User: The target is a DUF1573 domain-containing protein from Sphingobacterium.

Target sequence: MKFLVLVVATFFLFSCVQNSQKSEADTIQNINTQSNAEIQFDKEKVDFGIIPQDTLVTALYQIKNIGSDTLKITDIQPDCSCTSFYVSKFKIAPNDTASVKLNINTFHKHGNIEQYTVLVTNTKKKFYSLKNTAIVN

Starting nanobody, numbered sequentially: QVQLQESGGGLVQAGGSLRLSCAASAAEEPPILMGWYRQAPGKERAAAAAASPSGKSWAADSVKGRFTISRDNAKNTVYLQMNSLKPEDTAVYYCAALPGSLGPDFYWGQGTQVTVSS

The predicted pose of the binder on its target:
């Protein structure tokens, strides 16, 4: 009888679907499991003052986890391709520190510039902005 | 100084959809982040979703796959498409903008009520 294979395949699919449930219970659990990480910056702005064109300048920010859960940096988004970043660690234990370094290239820049970088975290506020300013001659 | 105007809240049955909008006015420059926070009864205000001018977006784990944020930079407007709504989504939804000038704090809208009935 050529139909035994169809019965086995159908039974397999139904069993897998019915045994797999990570629905409302997992979602409710995630809503109740809030991060108690809290971030503190040494500063939220660096002003480079007057700088020449075609200069690479570096802003250094120190962050501290002043909360009780691990602080996680989940994304970093500079507002332009002129800026690269380095982060010493993306998971920061309670009471520990990390550094964020922003390298800003002033090539083809003129006058007053404002550069922003968004940090995305697992804190309640979630989003933080680092501001860098200069006047490029 | 940024002024934020929200709209699109209301009452909806579970499984339904709503679309929130928020227009930023009096901004000299486009905000570097626009998004939505929500405050459920008896709870603290928490981030729901946010978008950058470049189209990068972020969403809280509790709404990923159900909420979609989009941004119209020409109108300085952010939209929150909320699908598959649950009673747990009942909250006041606040538009938030991070202009980047004048420090690290968000500007906030007045809030719009979203109520999801079972």
């Amino acid at each position: 009888m050529k139909f035994l294979v169809l019965v086995v395949a159908t039974f397999f699919l139904f069993s897998c679907v019915q045994n797999s449930q990570k629905s409302e219970a997992d979602t409710i659990q995630n809503i109740n499991t809030q991060s108690n990480a809290e971030i503190q910056f040494d500063k939220e702005k660096v002003d480079f003052g007057i700088i020449p064109q075609d200069t690479l300048v570096t802003a250094l920010y120190q962050i501290k986890n002043i909360g009780s859960d691990t602080l996680k940096i989940t994304d970093i988004q500079p507002d332009c391709s002129c800026t690269s970043f380095y982060v010493s660690k993306f998971k920061i234990a309670p009471n520990d520190t990390a550094s964020v370094k922003l390298n800003i290239n002033t090539f083809h820049k003129h006058g007053n510039i404002e550069q922003y970088t968004v940090l995305v975290t697992n804190t309640k506020k979630k989003f933080y902005s680092l501001k860098n300013t200069a006047i490029v001659n | 100084q940024v002024q934020l105007q929200e709209s699109g809240g209301g009452l909806v049955q579970a499984g339904g959809s709503l679309r929130l909008s928020c227009a930023a006015s009096a901004a000299e420059e486009p905000p570097i982040l626009m998004g939505w926070y929500r405050q459920a009864p008896g709870k603290e205000r928490a981030a729901a979703a946010a978008a950058s001018p470049s189209g990068k977006s972020w969403a809280a784990d509790s709404v990923k796959g159900r909420f979609t944020i989009s941004r119209d930079n020409a109108k300085n407007t952010v939209y929150l498409q909320m699908n598959s709504l649950k009673p747990e989504d009942t909250a006041v939804y606040y538009c938030a903008a991070l202009p980047g000038s004048l420090g690290p704090d968000f500007y906030w809208g007045q809030g719009t009520q979203v109520t999801v009935s079972s």

All structures and binding effects here are inferred by computation, not observed.

Binder Leu33 in CDR1 packs on target Phe127. If we swap in Leu33→Arg, does the binder hold on any differently?

Reply: Yes, it is predicted to lose hold, and no reliable pose emerges. A charged side chain probably suits this aromatic surface poorly.

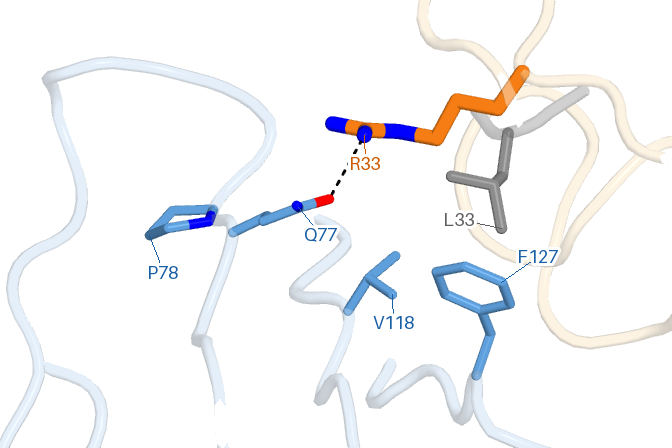
Leu33→Arg near target Val118 and Phe127, with the old side chain gray, the new one orange and target residues blue. In every panel, a dashed line is a polar contact in that particular model; the text goes by what most predictions agree on, which may be fewer bonds.

User: Binder Pro104 in CDR3 touches target Glu44 and makes a backbone hydrogen bond to Lys125. Would Pro104→Asn hurt binding?

Reply: No, it should help greatly, according to the prediction. The binder shifts, and Asn104 keeps that bond, hydrogen-bonds to target Glu44 and Ser129, and rests against Tyr128. Its amide offers bonds that proline cannot, apparently outweighing one lost between binder Gly100 and target Tyr116. This mutant becomes the reference.

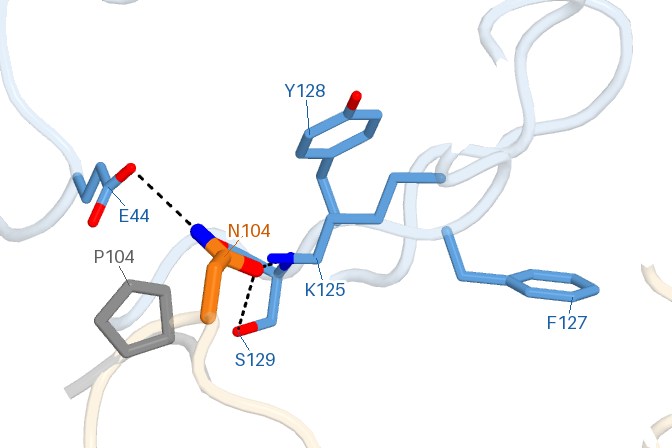
Pro104→Asn with target Glu44, Lys125, Tyr128 and Ser129.

User: In CDR1, Glu29 sits near the target's like-charged Glu114, and Ile32 contacts target Tyr116. Is Glu29→Gln/Ile32→Phe a gain-of-affinity pair?

Reply: No, it reduces predicted affinity. Gln29 hydrogen-bonds to target Glu114, and Phe32 reaches Asp79, Tyr116 and Val118. These favorable-looking contacts don't explain the loss.

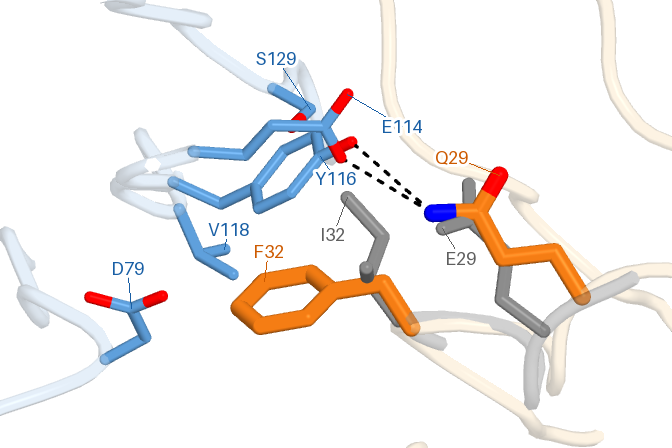
Glu29→Gln/Ile32→Phe with target Asp79, Glu114, Tyr116 and Val118.

User: In CDR2, Ser52 has no stable contact, while Lys56 forms a salt bridge with target Asp75 and touches Gln77. Could Ser52→Thr/Lys56→Arg boost binding?

Reply: Yes, predicted binding improves, and both join the reference. The contacts stay the same. Arginine's broader charged group may engage the aspartate better, but neither substitution can be credited alone.

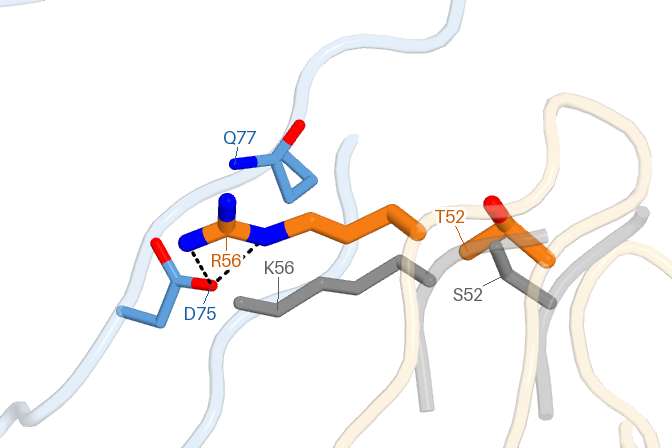
Ser52→Thr/Lys56→Arg with target Asp75 and Gln77.

User: Binder Pro30 in CDR1 makes no lasting contact. Does Pro30→Ile change the grip?

Reply: Not really; the prediction is about the same as before. Ile30 also stays off the target, though binder Asn104 now packs against target Ser129. The reference stands.

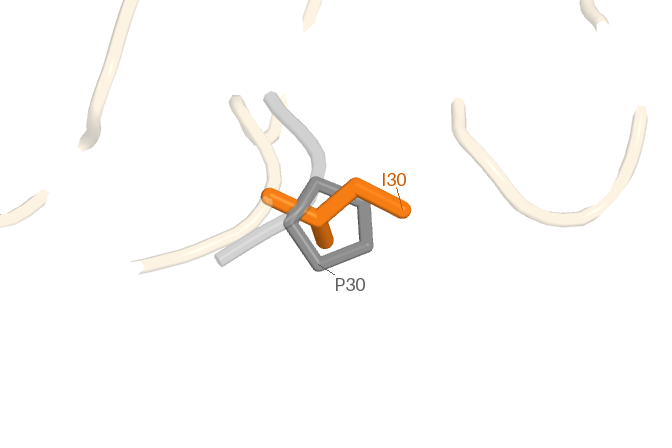
Pro30→Ile, with no target residue near enough to draw.

User: Binder Leu98 in CDR3 only grazes target Tyr128 and Ser129. Would Leu98→Gln hurt?

Reply: Yes, it's predicted to hurt badly. Gln98 hydrogen-bonds to target Ser129, but binder Asn104 loses a bond to that serine, and binder Phe106 leaves target Phe127. In this pose, the two amides may compete for one partner.

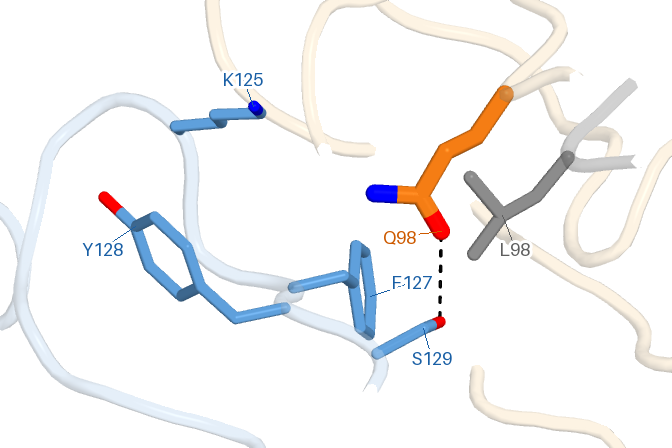
Leu98→Gln with target Phe127, Tyr128 and Ser129.

User: Binder Gly103, like Leu98, brushes target Ser129. Does Leu98→Gln/Gly103→Leu gain affinity?

Reply: No, predicted affinity falls sharply. Leu103 lies against target Glu44 and Lys131, while Gln98 again bonds to Ser129, seemingly at binder Asn104's expense.

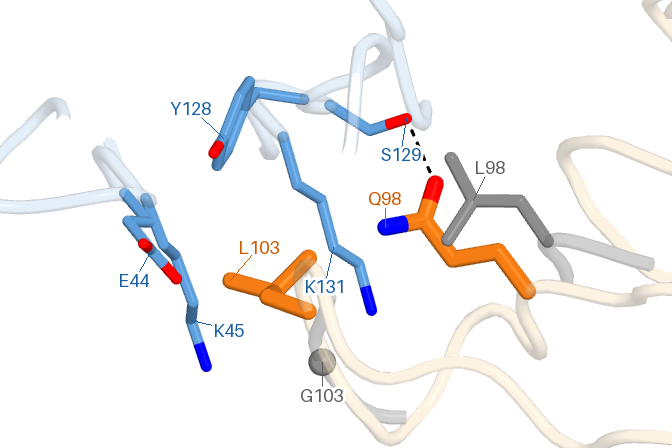
Leu98→Gln/Gly103→Leu with target Glu44, Ser129 and Lys131.

User: Binder Gly100 skims target Tyr116, Ser129 and Lys131, and Gly103 skims Ser129. Could Gly100→Ser/Gly103→Leu strengthen binding?

Reply: No, it likely reduces binding in the model. The pose moves, Ser100's backbone bonds to target Lys131, and Leu103 meets Phe41 and Glu44. CDR3 may need the backbone freedom of one or both glycines.

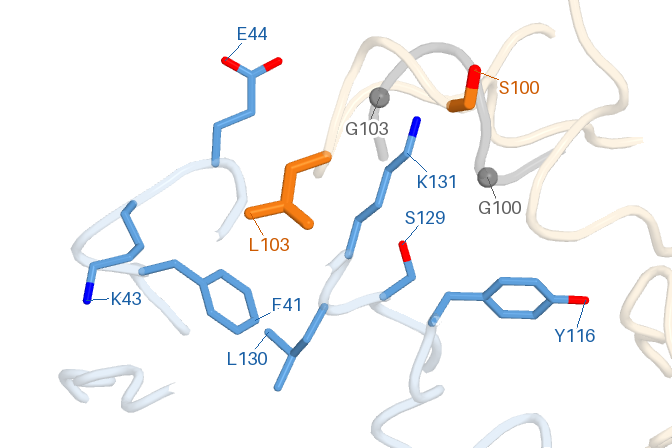
Gly100→Ser/Gly103→Leu with target Phe41, Glu44 and Lys131.

User: Binder Phe106 in CDR3 rests on target Lys125 and Phe127. With Gly103→Leu/Phe106→Asp, is the hold any different?

Reply: Yes, it is predicted to be much weaker. Leu103 touches target Glu44 and Asp106 forms a salt bridge with Lys125, but the binder shifts and its Asn104 loses contacts along the target's Lys125–Ser129 strand. The charge pair seems unable to make up for those and the missing ring.

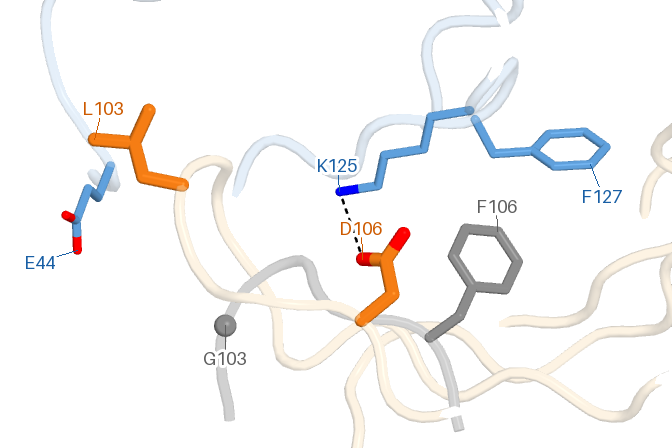
Gly103→Leu/Phe106→Asp with target Glu44, Lys125 and Phe127.

User: Binder Asn104 hydrogen-bonds to target Lys125 and Ser129 and touches Glu44 and Tyr128. Would Asn104→Leu/Phe106→Tyr hurt?

Reply: Yes, a large loss is predicted. In a shifted pose, Leu104 has no consistent contact, while Tyr106 stays on target Lys125 and bonds to Phe127's backbone. Losing the amide is a plausible cause, though tyrosine may contribute.

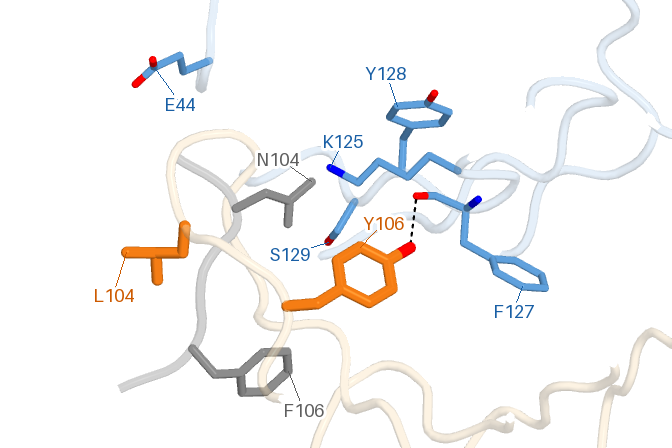
Asn104→Leu/Phe106→Tyr with target Lys125, Phe127 and Ser129.

User: Is Gly103→Leu/Phe106→Val, at those same two CDR3 sites by target Ser129 and Phe127, a gain in affinity?

Reply: No, computed affinity drops steeply. Leu103 touches target Glu44, and Val106 keeps Lys125 but loses Phe127. Valine may be too short to replace the ring, although Leu103's share is unknown.

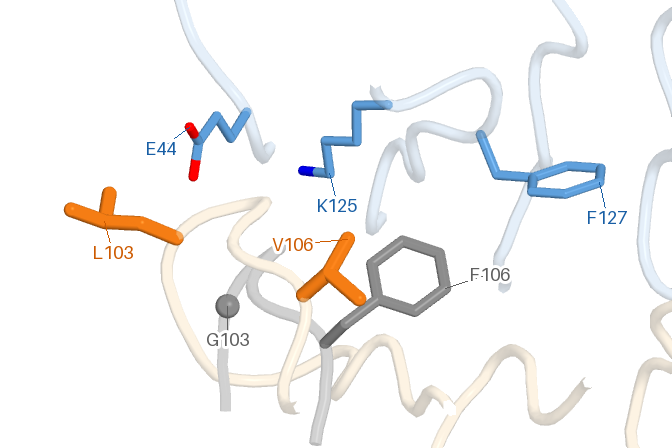
Gly103→Leu/Phe106→Val with target Glu44, Lys125 and Phe127.

User: The reference still has Pro30 off the target and Leu98 just reaching target Tyr128 and Ser129. Could Pro30→Ile/Leu98→Gln boost binding?

Reply: Yes, the predicted boost is large, making this the reference. The binder resettles, with Gln98 hydrogen-bonding to target Glu44 and Ser129's backbone and packing on Tyr128. Binder Ile32 gains a backbone bond to Ser129, and binder Glu29 trades repulsion from target Glu114 for a salt bridge with Lys45. Binder Asn104 lets go of target Lys125 and Tyr128.

Neither substitution helps alone, and Ile30 still makes no stable contact. Removing proline may free CDR1 to permit a pose that suits glutamine.

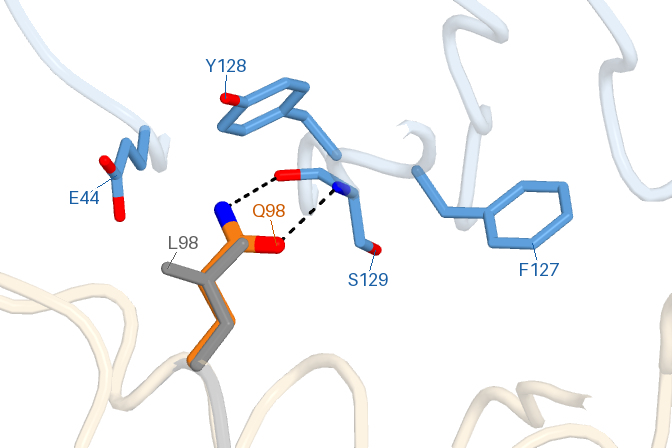
Leu98→Gln with target Glu44, Tyr128 and Ser129, the old binder overlaid on the new pose.

User: Binder Ile32 now contacts target Tyr116, Ser129 and Lys131, and Phe106 lies on Lys125 and Tyr128. Does Ile32→Asn/Phe106→Gln alter the hold?

Reply: Yes, it loosens greatly in the prediction. Asn32 keeps the backbone bond to target Ser129 but no longer packs there, Gln106 loses Tyr128, and binder Gln98 loses its bond to target Glu44. One or both positions probably need hydrophobic bulk.

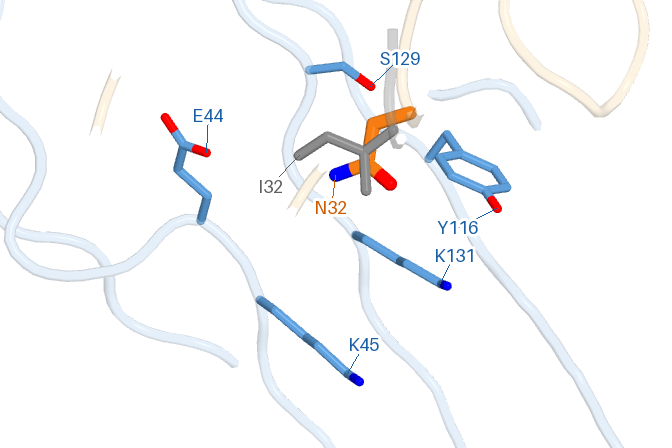
Ile32→Asn with target Tyr116, Ser129 and Lys131.

User: Binder Arg56 hydrogen-bonds to target Gln77 and Pro78's backbone and touches Asp79. Would Arg56→Asn hurt?

Reply: Yes, it's predicted to hurt severely. Asn56 hardly reaches target Gln77 and Pro78. The pose shifts, breaking the binder's Glu29 salt bridge and Ile32 backbone bond. Arginine's length and charge likely anchor this edge.

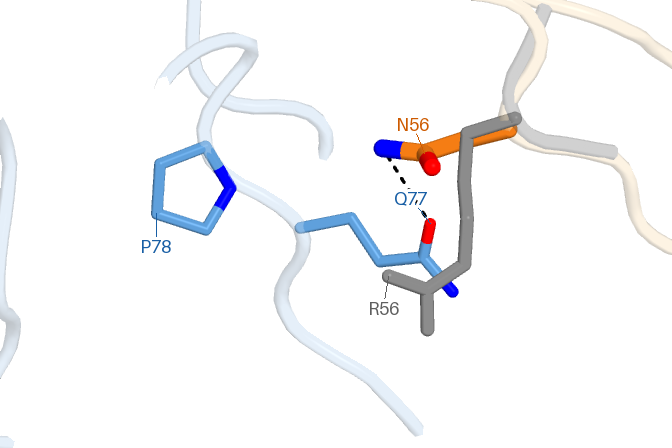
Arg56→Asn with target Gln77 and Pro78, the old binder overlaid on the new pose.

User: Binder Leu33 spans target Phe127, Tyr128 and Ser129, while Ser54 in CDR2 hydrogen-bonds to Asp79 and touches Tyr116. Does Leu33→Ile/Ser54→Leu raise affinity?

Reply: No, predicted affinity is far lower. Ile33 contacts target Val118 and Phe127, and Leu54 sits against Asp79 without the hydrogen bond. The binder moves, and its Glu29 and Ile32 again lose their bonds. Altered branching at 33, the lost hydroxyl at 54, or both could be responsible.

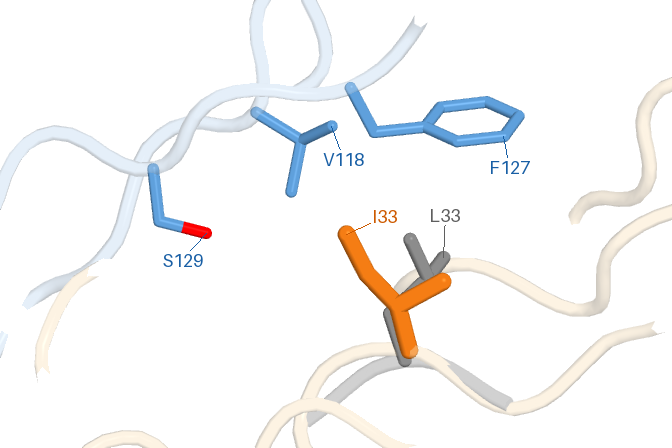
Leu33→Ile with target Val118, Phe127 and Ser129, the old binder overlaid on the new pose.

User: Which design is best overall, and what does this target want?

Reply: The best carries Pro30→Ile/Ser52→Thr/Lys56→Arg/Leu98→Gln/Pro104→Asn and is predicted to bind far better than the start.

Final sequence: QVQLQESGGGLVQAGGSLRLSCAASAAEEIPILMGWYRQAPGKERAAAAAATPSGRSWAADSVKGRFTISRDNAKNTVYLQMNSLKPEDTAVYYCAAQPGSLGNDFYWGQGTQVTVSS

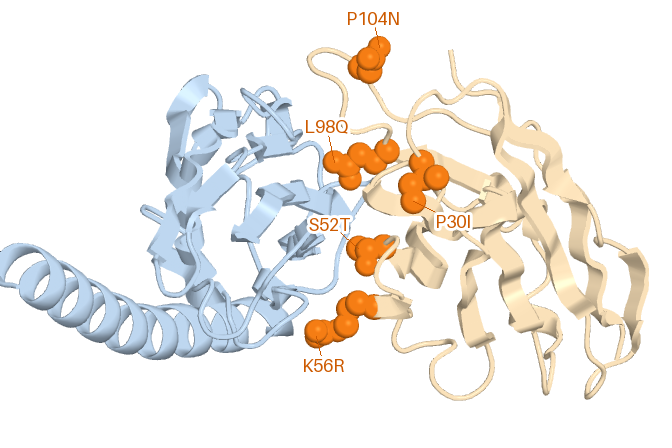
The final complex, target pale blue and binder pale orange, with side chains that differ from the start as orange spheres.

The predictions favor hydrophobic cover over target Tyr116, Val118, Phe127 and Tyr128, supplied by binder Ile32, Leu33, Trp58 and Phe106. Around it they favor polar partners: long, positive Arg56 and small Ser54 by target Gln77 to Asp79, and Gln98, provided Ile30 accompanies it, by target Glu44 and Ser129. Binder Glu29, Glu44 and Asp105 pair with target Lys45, Lys124 and Lys125, respectively. Asn104 is favored over proline, though it is not a main contact in the final pose.

They disfavor arginine at binder position 33 and asparagine at 56. Replacing Ile32, Gly103 or Phe106 also looks risky, though each is changed only alongside another substitution. A new hydrogen bond or salt bridge is not predicted to be enough when it comes at the cost of established contacts.